# Side-chain variants of a nanobody against a YD repeat-containing protein

The target is a YD repeat-containing protein from Pseudomonadota.

Target sequence: MTTSHTADATDQPAGGQRFFVSYSGVRLPFRLVTELTPAEIHNRNTFFRADYDAAGRLLGFEKVVYGEVAMSHRYRYYPCGALQQADITNHADEETTVLEFPQPVAG

Starting nanobody, numbered sequentially rather than by an antibody scheme: DVQLVESGGGLVQPGGSLRLSCAASGFTVDTYNMGWFRQAPGKEREFIGAIRYIDNIKYYAVSEKGRFTISRDNSKNTLYLQMNSLRPEDTAVYYCAADDSDLFFITKRSDYRYWGQGTLVTVSS

All structures and binding effects here are model predictions, and experiments might show something different.

## Variant 1: N56->G

Within the binder, the N56->G change decreases predicted affinity for the target. N56, in CDR2, only grazes target E100 and P102, yet with glycine the model finds no reliable binding position. Such light contacts hardly explain the loss, though glycine may make the loop too flexible.

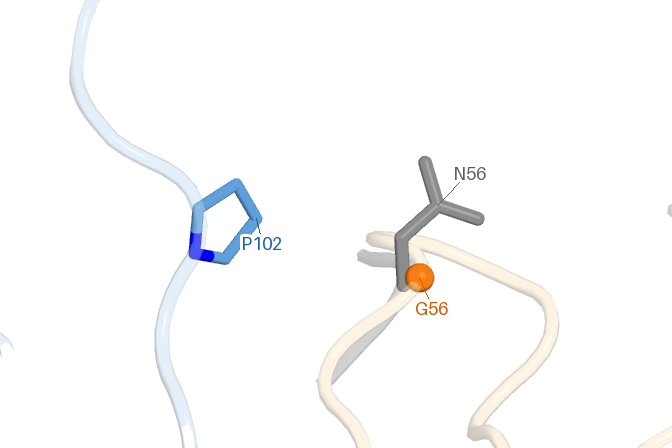
N56->G laid onto the earlier design's pose near target P102, with the old side chain gray, the new one orange and target residues blue. These views use one predicted model apiece and draw its polar contacts as dashes; the description keeps to bonds found in a majority of the models.

## Variant 2: K58->N

The model says K58->N greatly weakens the interface. K58, in CDR2, forms a backbone-to-backbone hydrogen bond with E100 on a target strand, and the variant cannot be placed with confidence. Asparagine has the same backbone groups, so the cause may be indirect, such as its low preference for an extended strand conformation.

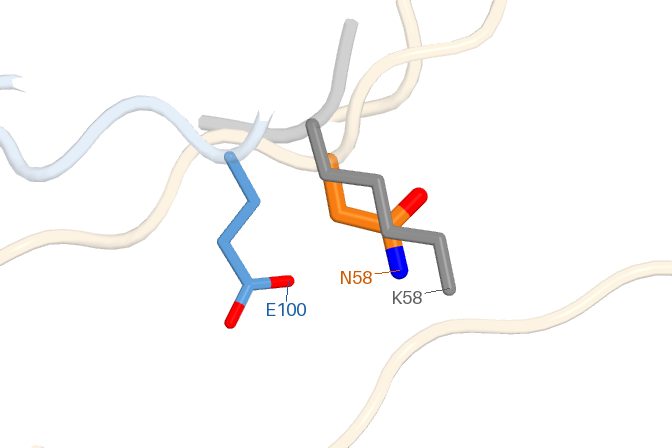
K58->N laid onto the earlier design's pose, beside target E100.

## Variant 3: F104->L

In the F104->L variant, predicted binding is far weaker than in the best design so far, still the starting sequence. F104, in CDR3, rests against target L28 and L99. Leucine is also hydrophobic but yields no convincing complex, which suggests that the flat aromatic ring matters here.

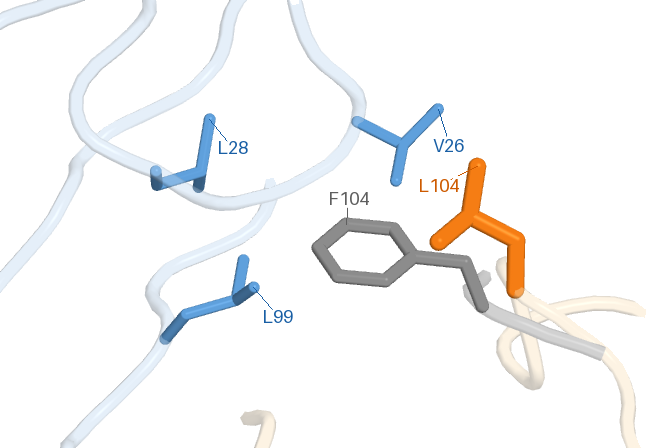
F104->L laid onto the earlier design's pose, with target V26, L28 and L99.

## Variant 4: I57->V

The I57->V substitution sharply reduces computed affinity. I57, in CDR2, lies against target L99 and F101, two hydrophobic side chains on one face of a strand. Valine keeps the branching next to the backbone but is one carbon smaller, and the binding position becomes uncertain. It may fill this patch less completely.

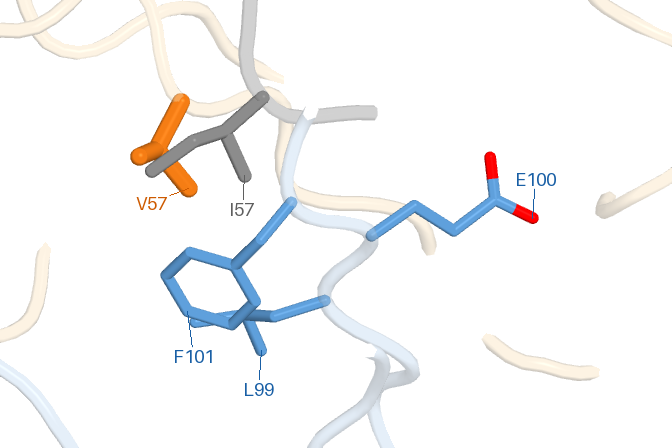
I57->V with target L99, E100 and F101.

## Variant 5: I57->L

The I57->L change greatly decreases the binder's predicted affinity. Leucine matches isoleucine in size, yet the fit against target L99 and F101 gives way to an ill-defined complex. Together with the valine result, this suggests that position 57 needs both the volume of isoleucine and its particular branching.

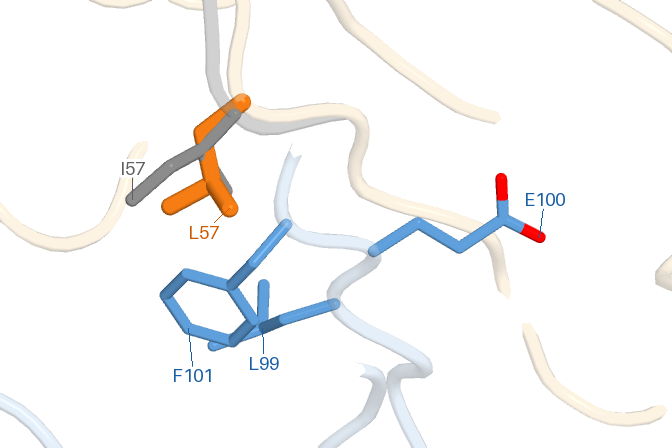
I57->L with target L99, E100 and F101.

## Variant 6: F104->A

According to the model, F104->A weakens the interface. Alanine removes the CDR3 ring that meets target L28 and L99, and no dependable bound arrangement remains. Lost hydrophobic contact is a plausible cause, but the contacts do not explain why alanine costs less than the larger leucine.

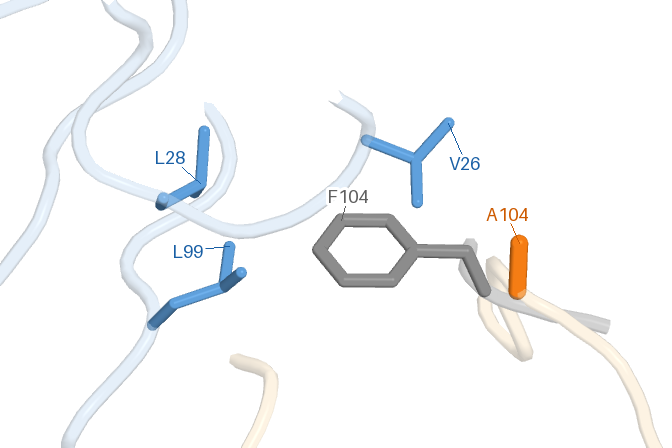
F104->A with target V26, L28 and L99.

## Variant 7: D55->R

In the D55->R variant, modelled binding is weaker than in the best design so far. D55, in CDR2, makes only glancing contact with target P102. Arginine reverses the charge and adds bulk, and either could be responsible. The variant's placement is too uncertain to tell them apart.

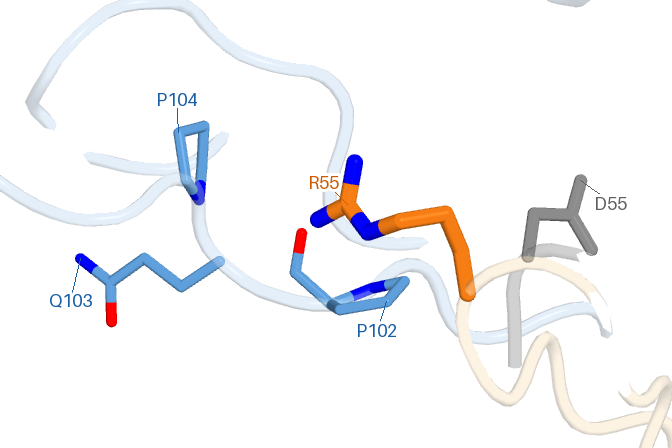
D55->R laid onto the earlier design's pose, near target P102, Q103 and P104.

## Variant 8: K58->L

The K58->L substitution greatly enhances predicted affinity. Leucine keeps the backbone hydrogen bond between CDR2 and target E100 and gains no contact of its own. The new contact appears in CDR3, where binder F104 now also reaches target F101.

Leucine is uncharged and less flexible than lysine, and it suits a strand better than asparagine does. It may therefore steady this segment and let the nearby hydrophobic side chains settle more closely against the target. This variant becomes the best design so far, and L58 is carried forward.

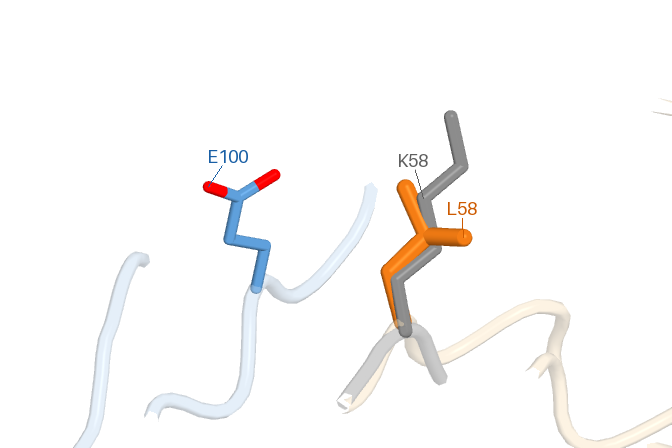
K58->L beside target E100.

## Variant 9: I57->V

Within the binder that now carries L58, the I57->V change decreases predicted affinity. This time the complex is well defined, and valine still touches target L99 and F101. Binder F104, however, loses contact with both. The extra carbon of isoleucine seems to support a hydrophobic cluster shared by CDR2 and CDR3, so a mutation can keep its own partners and still disturb those of another residue.

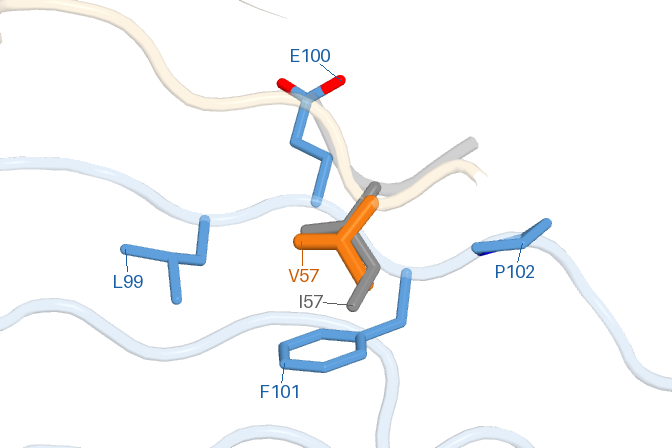
I57->V with target L99, E100, F101 and P102.

## Variant 10: I57->T

The model says I57->T severely weakens the interface, leaving no trustworthy binding position. Threonine resembles valine in shape but has a hydroxyl in place of one methyl group. Against target L99 and F101, it probably combines the short reach of valine with the cost of burying a polar group.

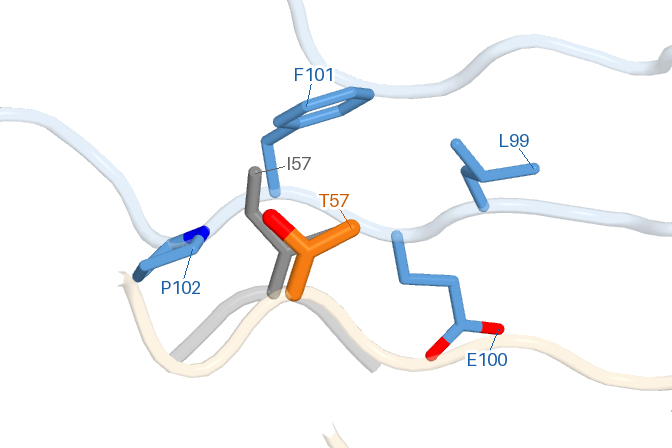
I57->T with target L99, E100, F101 and P102.

## Variant 11: F105->D

In the F105->D variant, binding is expected to be far weaker than in the best design so far. F105, in CDR3, covers target I88, and with aspartate the model cannot settle on a complex. A short, charged side chain offers little to a hydrocarbon surface and is costly to remove from water, which likely accounts for the loss.

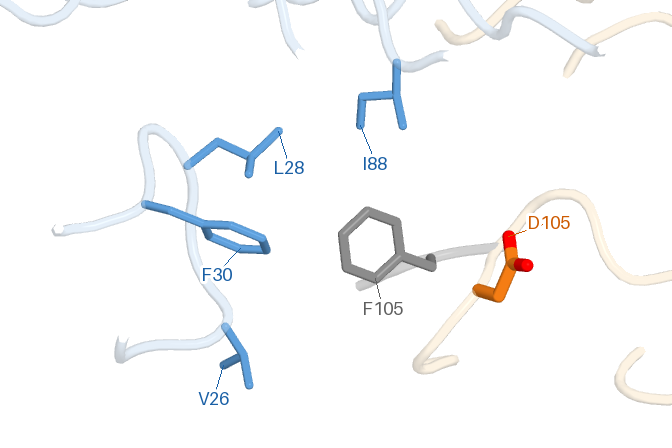
F105->D laid onto the earlier design's pose, with target V26, L28, F30 and I88.

## Variant 12: Y59->E

The Y59->E substitution strongly reduces computed affinity. The ring of Y59, in CDR2, lies across target T97 and L99, whereas the glutamate variant has no reliable placement. Glutamate presumably gives up that broad contact while bringing a charge to the hydrophobic patch around target L99.

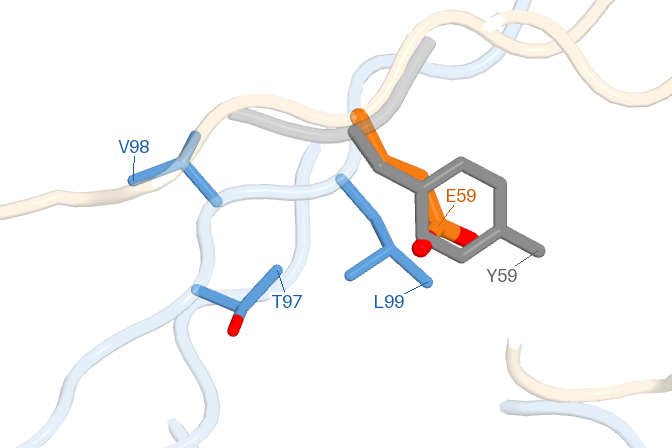
Y59->E laid onto the earlier design's pose, with target T97, V98 and L99.

## Variant 13: F104->Y

The F104->Y change increases the binder's predicted affinity. Phenylalanine at this CDR3 position contacts target L28, L99 and F101. Tyrosine instead lies against R27 and L28 in a target loop and forms a hydrogen bond to the backbone of L28.

Unlike leucine and alanine, tyrosine preserves the aromatic ring, and it adds a hydroxyl that can pair with an exposed backbone group. The closer hold on the loop appears to outweigh the contacts given up on the strand. The best design so far now carries both L58 and Y104.

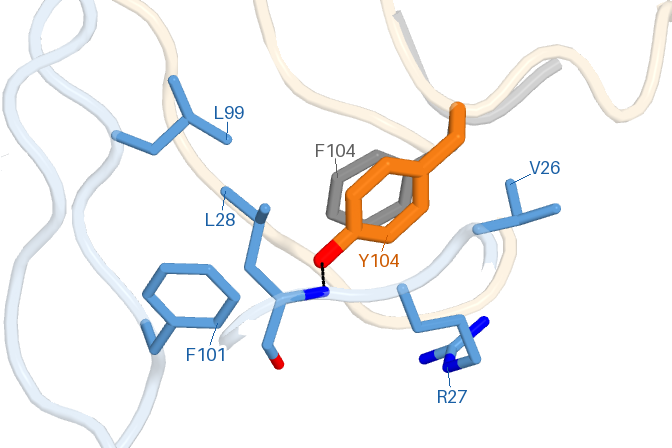
F104->Y with target V26, R27, L28, L99 and F101.

## Variant 14: L58->I

In the model, L58->I weakens the interface. The backbone hydrogen bond to target E100 persists, so the contacts do not explain the difference. Isoleucine is hydrophobic and favors strands, which suggests that these properties alone cannot account for the advantage of leucine. The shape of the side chain probably matters too.

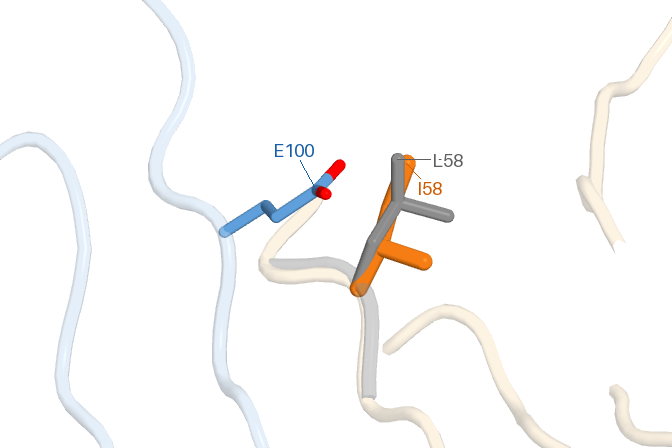
L58->I beside target E100.

## Variant 15: L58->W

In the L58->W variant, predicted binding is weaker than in the best design so far. Tryptophan also retains the backbone bond to target E100, and its large ring finds no additional partner. Extra hydrophobic bulk seems to bring no benefit at this CDR2 position, and leucine stays.

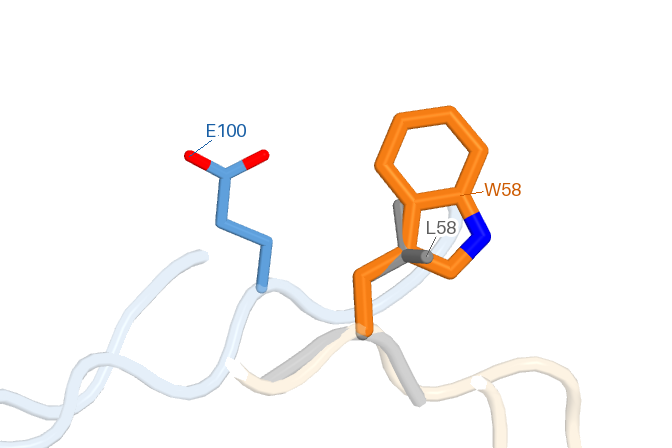
L58->W beside target E100.

## Variant 16: N56->D

The N56->D substitution is roughly neutral with respect to predicted affinity. Aspartate, like asparagine, only brushes target E100 and P102. This CDR2 position appears to accept a similarly shaped side chain even with a negative charge, although it fares worse with glycine. With no clear gain, N56 is retained.

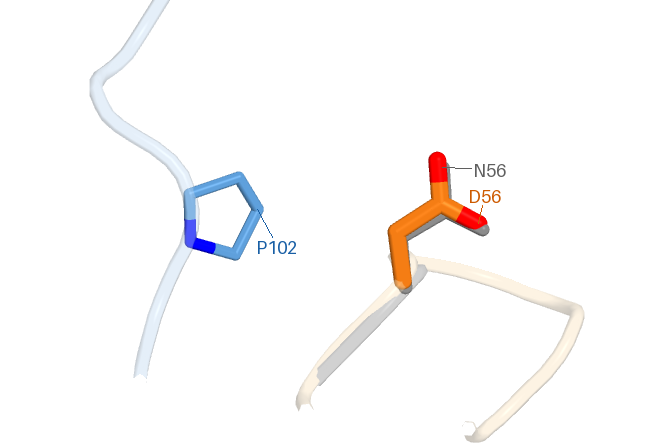
N56->D near target P102.

## The resulting design

The best design overall combines K58->L and F104->Y. It is predicted to bind far better than the starting nanobody, and the model has moderate confidence in its interface.

Final sequence: DVQLVESGGGLVQPGGSLRLSCAASGFTVDTYNMGWFRQAPGKEREFIGAIRYIDNILYYAVSEKGRFTISRDNSKNTLYLQMNSLRPEDTAVYYCAADDSDLYFITKRSDYRYWGQGTLVTVSS

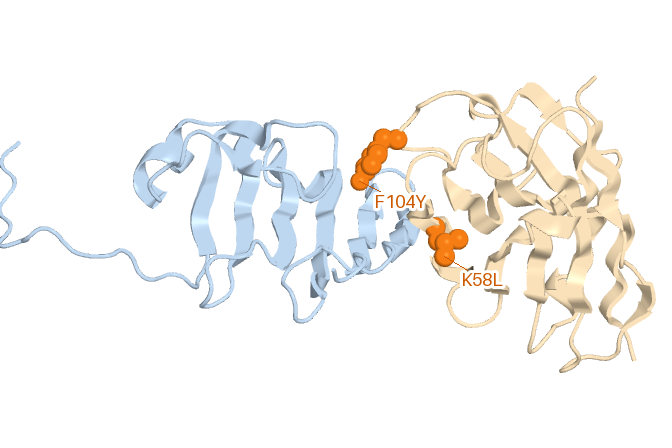
The whole final complex, with the target pale blue, the binder pale orange and the side chains from K58->L and F104->Y as orange spheres.

## What the target asks of a binder

The predictions favor a binder that pairs its backbone with the target strand from T96 to E100. Binder L58, Y60 and V62 form backbone hydrogen bonds with target E100, V98 and T96, respectively. Leucine is the best residue tried at position 58, ahead of lysine, asparagine, isoleucine and tryptophan, even though its contact is through the backbone. The framework residues Y60 and V62 also rest against this strand, but their side-chain preferences are untested.

Alongside the pairing, the predictions favor closely fitted hydrophobic side chains: isoleucine at binder position 57 against target L99 and F101, tyrosine at 59 against target T97 and L99, and phenylalanine at 105 against target I88. Position 104 does best with an aromatic ring, preferably tyrosine, which also hydrogen bonds to the backbone of target L28.

At the rim, binder position 56 accepts asparagine or aspartate. Aspartate is preferred to arginine at 55 and forms a salt bridge with target R27 in the final model. Binder R52 and K65 lie near the like charges of target R27 and R76, respectively, but no variant tests whether this carries a cost.

The predictions argue against acidic replacements for the binder's rings at 59 and 105, leucine or alanine at 104, and glycine at 56. They also disfavor threonine, valine and leucine at 57, where even a conservative mutation lowers predicted affinity.